Reshaping a nanobody against an Inovirus Gp2 family protein

Our target was an Inovirus Gp2 family protein from Pseudoalteromonas, possibly one domain of it: MPSQLVQKLKDKYGVEVHYQKLSEESYIALEIMNFPSGYYYDIIKATLKQLDVMLCKFSKVLVLRLDLRLEQYSKDNKVVSQFINSIQKKIKNTYGEFAYIWVREQNKADKQHYHIAYFFNGHKIIHPSKVISLIQAGWFKASAGGTLYVPEHCFYQLFINQPNFYDNFKEAVYRLSYLAKCYSKRRVSQSVKNYSSSRLEYNEGS

We began with this nanobody: QVQLVESGGGLVQAEGSLRLSCLVSGDAFYVGDMGWYRQAPGKQREFVARISFLGHITYADSVRGRFTISKDNSKKTLYLQMGSLQPEDTAVYYCRLGGDIIYWGQGTQVTVSS

Predicted starting complex, target first:
């Protein structure tokens, strides 16, 4: 049975099925939000790629969902790029290798904002409160006064060793599908991307 | 709690084929990183093949083109199809689940006679 929060989200945002290929002749069905305005398939795929790489590296992954808000409109994404670059070393030194994906959204009369998901080594981070404080300070500095919004039920712990791992994974994917909604994603120019993600490599094996 | 049980090993002549199976108890099978390793007598355990949640596959150079890793979600089973077997492929083969924390099966013996 899904959690009470997940059921409330499903009541609000509905359910659509994303069929994800795992290997030749093997698929899984993943529930995602069903938005009237549609969603970007590429953002779902990019989000799942971050999870895949992290689960290849770590048996425990913490997924953290945050919103980055600006004081002023910007035509480009330099502020979020500068933020990522400025904080990446600090996060990596404390919590090790991690992944992220951000998406740009803009209300019609207002400043843009960003939805961001982080994927951490869950053995190095039990609860996100300290990393949220770090991110908040970094975003405030990089954005010259911007704010961090912490959504309800902002994190998920995915631990391969626990019986409820797959249920938690499915809930995380459903929650993360919000990043893919088409509504409020508006291209300012041809050179401004709606999203970006980390480029971690898979483990080589031997 | 996750358990891995290998089967399908045995004695086979050189140039022969075998299919190893690894039954996984638990839903980590669906999205866990899985693989095969092997250990010959007097040697360290070595990587053979792995498959990620999204189907990214890596093989050791020594088996590329001869071995195929795959999964069957309905049976929660990981497979290793081994072809063109040679005496140097003789080893105990182990199923593995996980990244930095590793879960191993008990192993299954593969012996390739010349």
């Amino acid at each position: 049975m899904p959690s009470q929060l997940v059921q409330k989200l499903k009541d609000k945002y509905g359910v659509e099925v994303h069929y994800q290929k795992l290997s030749e002749e093997s698929y899984i069905a993943l529930e995602i939000m069903n938005f009237p305005s549609g969603y970007y398939y590429d953002i779902i795929k990019a989000t799942l790629k971050q999870l895949d790489v992290m689960l290849c590296k770590f048996s425990k992954v913490l997924v953290l969902r945050l919103d980055l808000r600006l004081e002023q409109y910007s035509k480009d994404n330099k502020v979020v790029s500068q933020f990522i670059n400025s904080i990446q070393k600090k996060i990596k030194n404390t919590y090790g290798e991690f992944a992220y994906i951000w998406v740009r959204e803009q209300n019609k009369a207002d400043k843009q904002h960003y939805h961001i998901a982080y994927f951490f080594n869950g053995h190095k981070i039990i609860h996100p409160s300290k990393v949220i404080s770090l991110i908040q300070a970094g975003w405030f500095k990089a954005s010259a006064g911007g704010t961090l919004y912490v959504p309800e039920h902002c994190f998920y712990q995915l631990f391969i060793n626990q019986p409820n791992f797959y249920d938690n994974f499915k809930e995380a994917v459903y929650r993360l599908s919000y990043l893919a909604k088409c509504y409020s994603k508006r291209r300012v120019s041809q050179s401004v991307k709606n999203y970006s993600s980390s480029r971690l490599e898979y483990n080589e094996g031997s | 709690q996750v358990q891995l049980v290998e089967s399908g090993g045995g004695l086979v002549q050189a140039e022969g084929s075998l299919r190893l199976s690894c039954l996984v108890s638990g839903d980590a099978f669906y999205v866990g990183d899985m693989g095969w390793y092997r250990q010959a007598p007097g040697k360290q355990r070595e990587f053979v093949a792995r498959i990620s949640f999204l189907g990214h596959i890596t093989y050791a150079d020594s088996v590329r083109g001869r071995f195929t890793i795959s999964k069957d979600n309905s049976k929660k089973t990981l497979y290793l199809q081994m072809g063109s077997l040679q005496p140097e492929d003789t080893a105990v083969y182990y199923c593995r689940l996980g990244g930095d924390i590793i879960y191993w099966g008990q192993g299954t013996q593969v012996t390739v006679s010349s």

Residues are numbered sequentially along each chain, without an antibody numbering scheme. Every structure and binding outcome you will meet was predicted from modeled complexes, not measured.

The site spanned the target's helical residues L48, D52, C56, K57, F165, Y166 and F169, along with nearby strands and loops. The nanobody's CDR1 lay against the aromatic residues, CDR2 around D52, and CDR3 along K57 to S59. All mutations were in the nanobody.

The first variant combined L54→R, L97→Y and G99→Y. L54 had rested against target Q20, L48 and D52, while L97 grazed target I160 and G99 grazed target C56 and K57. The set was predicted to be severely damaging. No reliable binding pose emerged; three larger side chains may have crowded the interface.

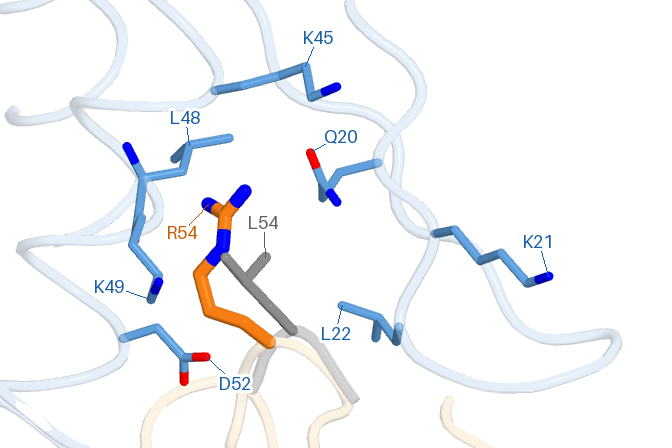
L54→R overlaid on the earlier pose near target Q20, L48 and D52, with the old side chain gray, the new one orange and target residues blue. The close-ups each come from a single predicted structure, whose polar contacts are dashed; the text follows the consensus of the predictions, so the two can differ.

Next came Y30→F with G99→F. Y30 had leaned on target Y166, and G99 lay beside target C56 and K57. This pair was predicted to impair binding greatly, leaving the pose uncertain. Losing a hydroxyl is the milder change, so the ring replacing glycine was the likelier suspect.

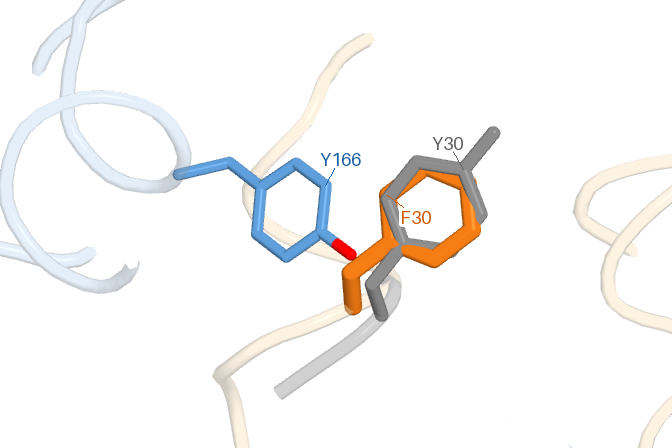
Y30→F overlaid on the earlier pose beside target Y166.

Another variant carried Y30→V, V31→Y and S52→N. Y30 had touched target Y166, V31 nestled against target F165, Y166 and F169, and S52 hydrogen-bonded to target D52 beside Y202. The prediction was a large loss of binding. Without a dependable pose, we could not apportion blame.

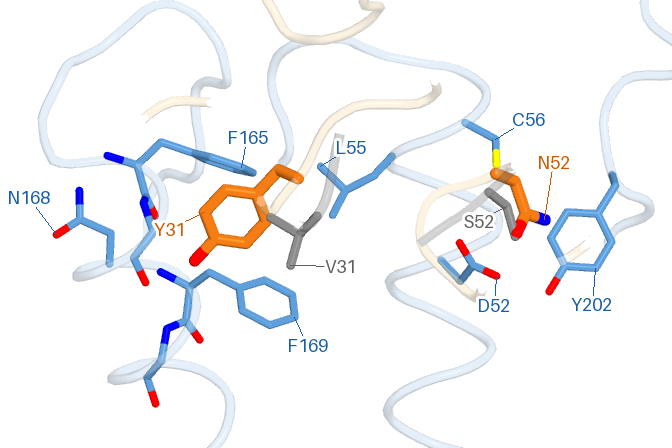
V31→Y and S52→N overlaid on the earlier pose near target D52, F165, Y166 and F169.

Then came Y30→R, L54→G and G55→S, at positions that had met target Y166, the L48 and D52 patch, and the edge of L22, respectively. Together they were predicted to be very damaging. The complex was poorly defined, perhaps partly because glycine left the nonpolar target L48 uncovered.

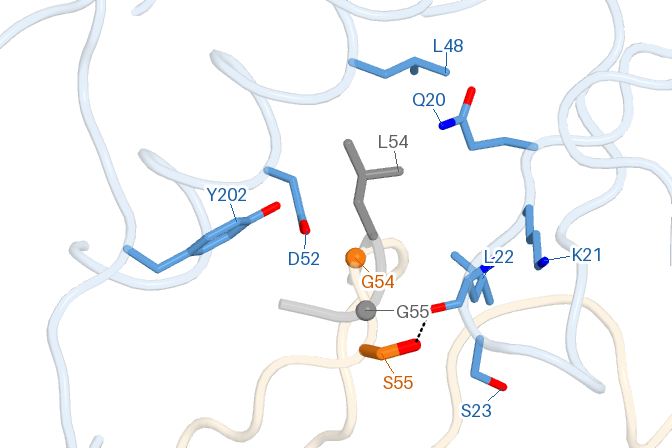
L54→G and G55→S near target Q20, L22, L48 and D52.

D27→L was paired with L54→R. D27 had sat against target Y166, and L54 against target Q20, L48 and D52. Predicted binding fell sharply, with no trustworthy pose. Arginine's charge might complement target D52 yet suit L48 poorly, though it was never tested alone.

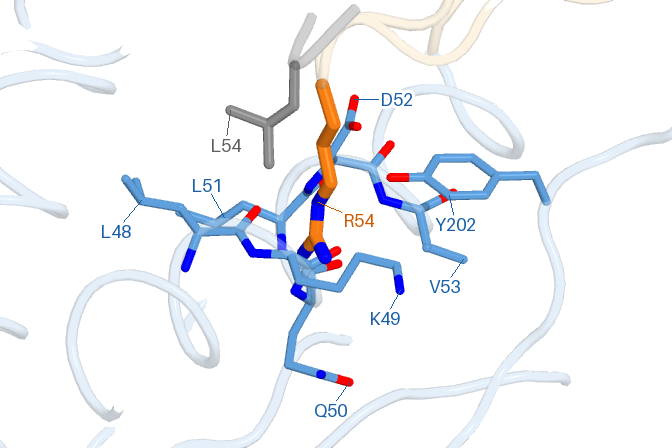
L54→R overlaid on the earlier pose near target L48, K49 and D52.

S52→K changed only the serine that hydrogen-bonded to target D52 and touched Y202. It was predicted to be highly damaging, and the nanobody found no convincing pose. Although lysine could pair with aspartate, this spot probably needed a short hydrogen-bonding group more than an opposite charge.

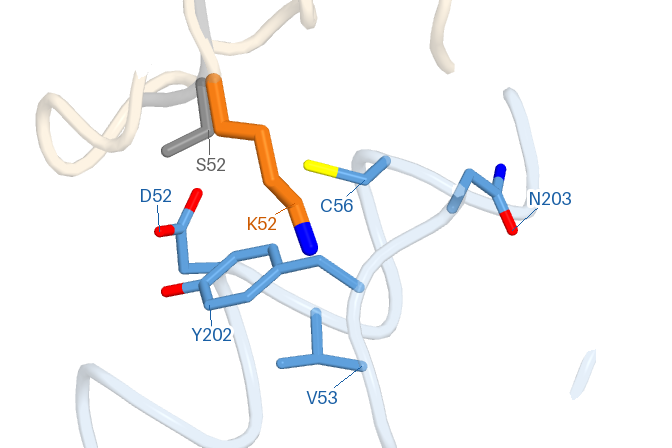
S52→K overlaid on the earlier pose near target D52, C56 and Y202.

F53→N replaced a ring that lay against target I28 and F169, and whose residue made a backbone hydrogen bond with target D52. This was predicted to impair binding severely. The asparagine only brushed target L22, D52, L55 and F165, and new contacts elsewhere did not compensate. A small polar group apparently could not fill this hydrophobic patch.

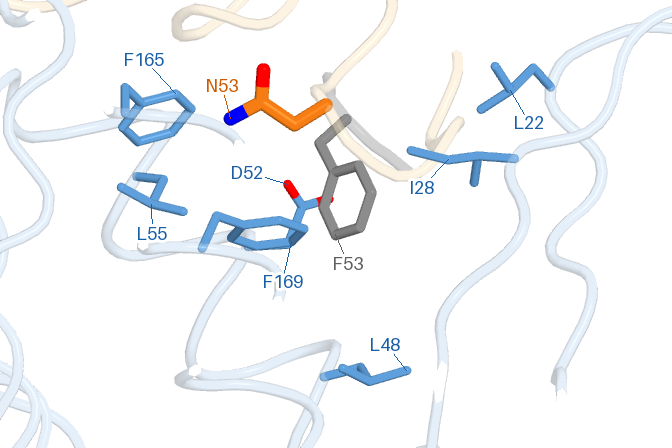
F53→N among target I28, D52, L55, F165 and F169.

In CDR3, G99→L came with D100→N. G99 had skimmed target C56 and K57, while D100 touched target F58 and hydrogen-bonded to K57 and S59. The pair was predicted to be very damaging, and its pose was unresolved. Either leucine's bulk or the lost carboxylate could have disturbed the loop.

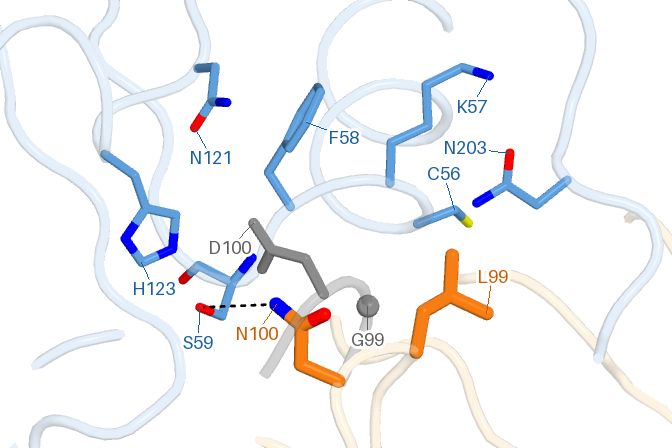
G99→L and D100→N near target C56, K57, F58 and S59.

S52→D, L54→F and L97→V followed. The serine had bonded to target D52, L54 covered target L48, and L97 just reached target I160. Binding was predicted to suffer greatly. No firm pose was found, but an aspartate facing the target's own aspartate would plausibly be repelled.

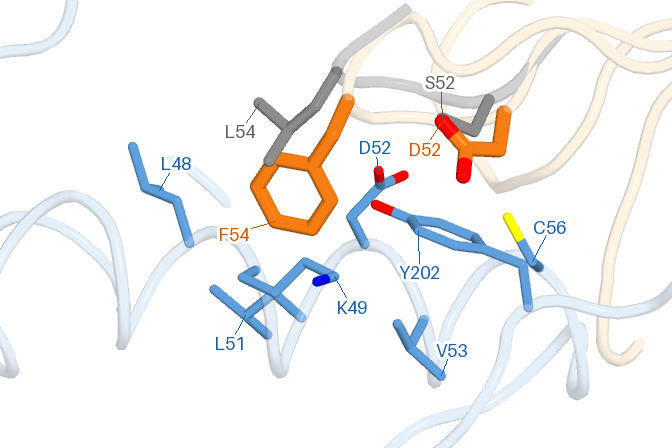
S52→D and L54→F overlaid on the earlier pose near target L48, D52 and Y202.

A28→G and S52→N altered the alanine against target I160 and the serine bonded to target D52. These too were predicted to be severely damaging, with no credible pose. Asparagine can donate hydrogen bonds, but its geometry may not have matched serine's; the lost methyl could also have mattered.

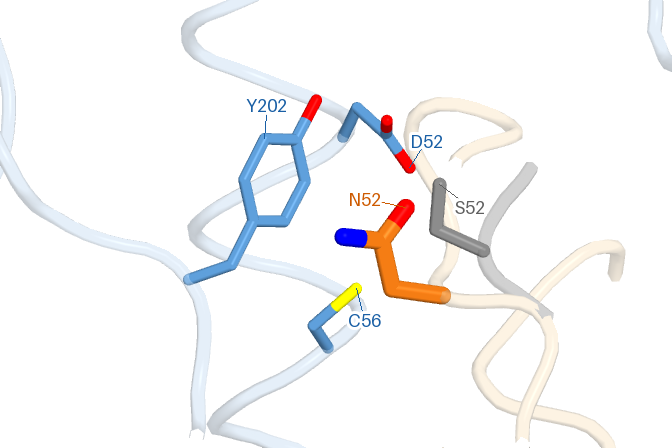
S52→N overlaid on the earlier pose near target D52, C56 and Y202.

F53→N returned with G99→N and D100→E. F53 had met target I28 and F169, and the CDR3 pair lay along target C56 to S59. The prediction was a steep decline in binding, without a settled pose. Losing F53 might have sufficed, so we learned little about the other two.

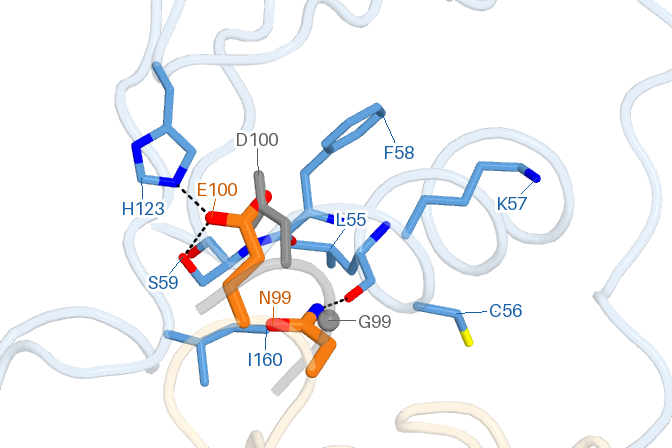
G99→N and D100→E near target C56, K57, F58 and S59.

S52→G, G55→K and D100→F changed residues that had bonded to target D52, grazed L22 and bonded to S59, respectively. The combination was predicted to impair binding heavily. Its pose was unreliable, perhaps because neither glycine nor phenylalanine offers side-chain hydrogen bonds.

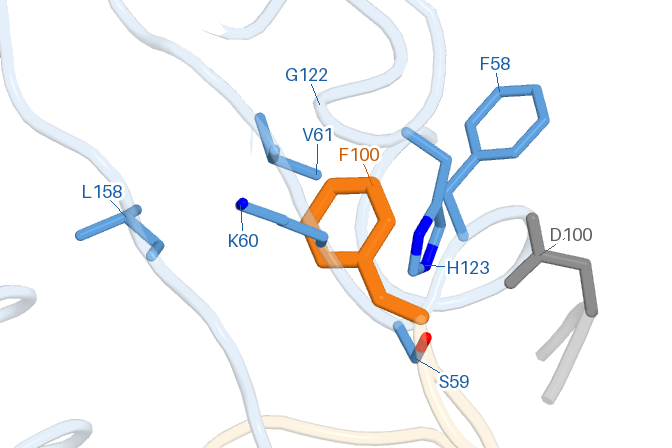
D100→F overlaid on the earlier pose near target F58, S59 and H123.

F29→N changed a CDR1 residue with no consistent target contact. It was predicted to improve binding, and this variant replaced the starting nanobody as the best design so far. N29 now lay against target Y166, as did the nanobody's F53, while Y30 largely withdrew. The nanobody's K71 also reached target L22 and S26. Removing the ring may have let CDR1 reseat.

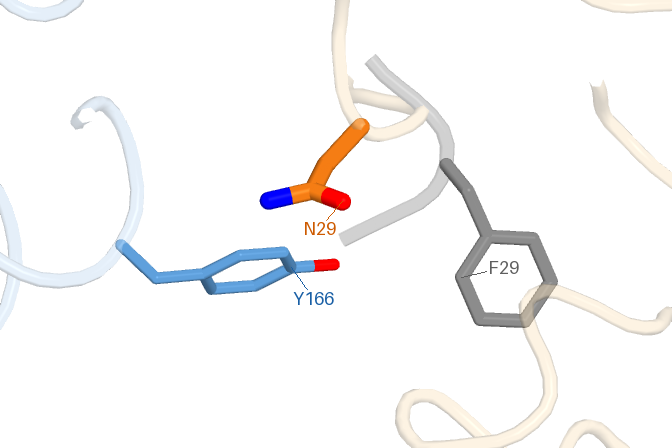
F29→N beside target Y166, with the earlier nanobody overlaid on the variant's pose.

On that background came R50→G and G99→R. R50 had hydrogen-bonded to the backbone of target N203, and G99 grazed target C56 and K57. The pair was predicted to be damaging and was dropped. R99 did settle against C56 and K57, but G50 made no lasting contact and the nanobody's D100 lost target H123. Those losses may have outweighed the gain.

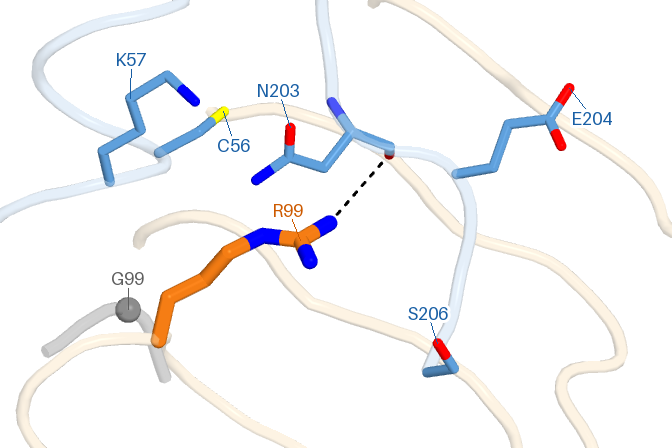
G99→R near target C56, K57 and N203.

Y30→F, G32→A and G99→A altered residues that only lightly touched target Y166, L55, and C56 and K57, respectively. The trio was predicted to be advantageous, and all three joined N29 in the best design so far. F30 made a backbone hydrogen bond with target Y166, A32 brushed target I160, and A99 rested on target K57 and F58. The nanobody's N29 also bonded to the backbone of target I160. Alanines may have filled small gaps and steadied the loops, though no mutation was isolated.

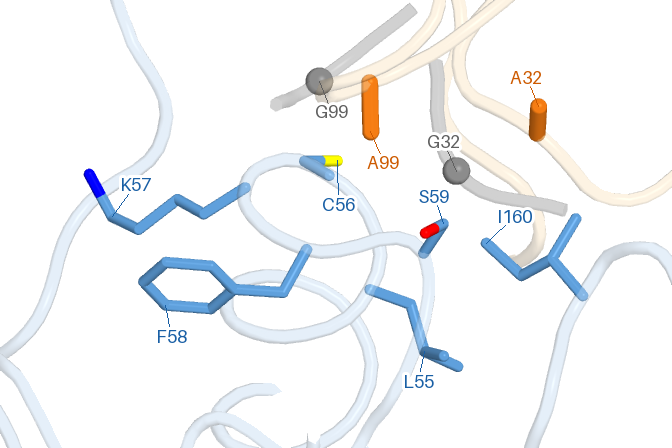
G32→A and G99→A near target L55, K57, F58 and I160.

V31→N replaced a valine now lying against target I160, F165 and Y166. It was predicted to impair binding and was set aside. N31 and N29 both gained hydrogen bonds to target Y166, but the nanobody lost others, from N29 to target Q162, F30 to Y166, and Y37 to S206. The new bonds apparently did not repay these losses and valine's nonpolar contacts.

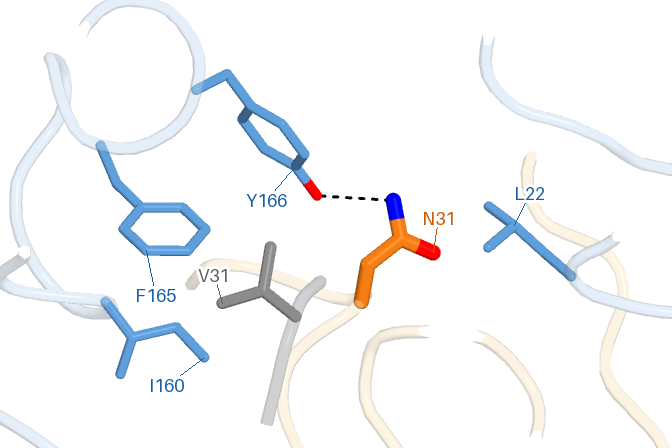
V31→N near target I160, F165 and Y166.

V31→N was then combined with D33→P, again replacing the valine against target I160, F165 and Y166, plus an aspartate touching target C56. This pair was predicted to improve binding over the best design so far, and both were kept. N31 bonded to target Y166 and touched L22, P33 stayed against target C56, and the nanobody's R50 joined it there. The same hydrogen bonds were lost as with V31→N alone, so contacts explained little. Proline made the difference in this background, perhaps by stiffening CDR1 or removing a partly buried charge.

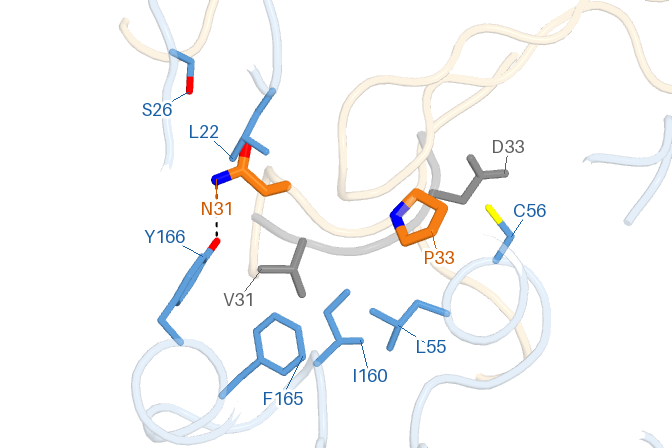
V31→N and D33→P near target L22, C56 and Y166.

That variant was the best overall, carrying F29→N, Y30→F, V31→N, G32→A, D33→P and G99→A. Its interface was modeled with confidence, and it was predicted to bind far better than the start: QVQLVESGGGLVQAEGSLRLSCLVSGDANFNAPMGWYRQAPGKQREFVARISFLGHITYADSVRGRFTISKDNSKKTLYLQMGSLQPEDTAVYYCRLGADIIYWGQGTQVTVSS

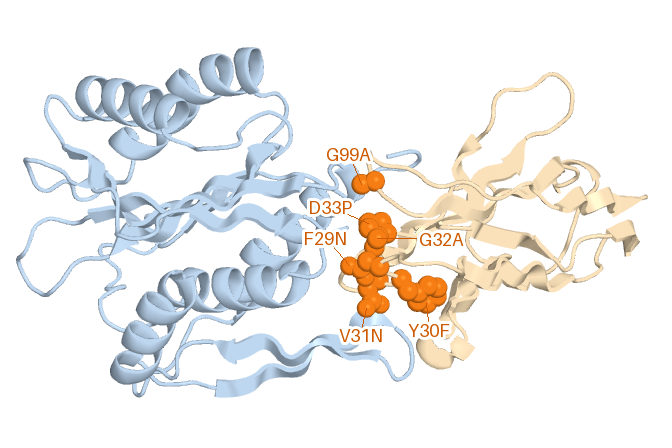
The final complex, with the target pale blue, the nanobody pale orange and changed side chains as orange spheres.

So what did this target want? The predictions favored a CDR2 with serine at 52 bonding to target D52, and phenylalanine at 53 covering target L55, I160, F165, Y166 and F169. In CDR1 they favored asparagine at 29 beside target Y166, and asparagine at 31 only when proline at 33 accompanied it. The nanobody's R50 against target N203, L54 against L48, A99 against K57 and F58, and D100 bonding to S59 and H123 completed the core, although these positions were only changed in combination. The predictions argued most directly against lysine at 52 and a small polar residue at 53, and more tentatively against other replacements at 52, 54 or 100, or anything larger than alanine at 99.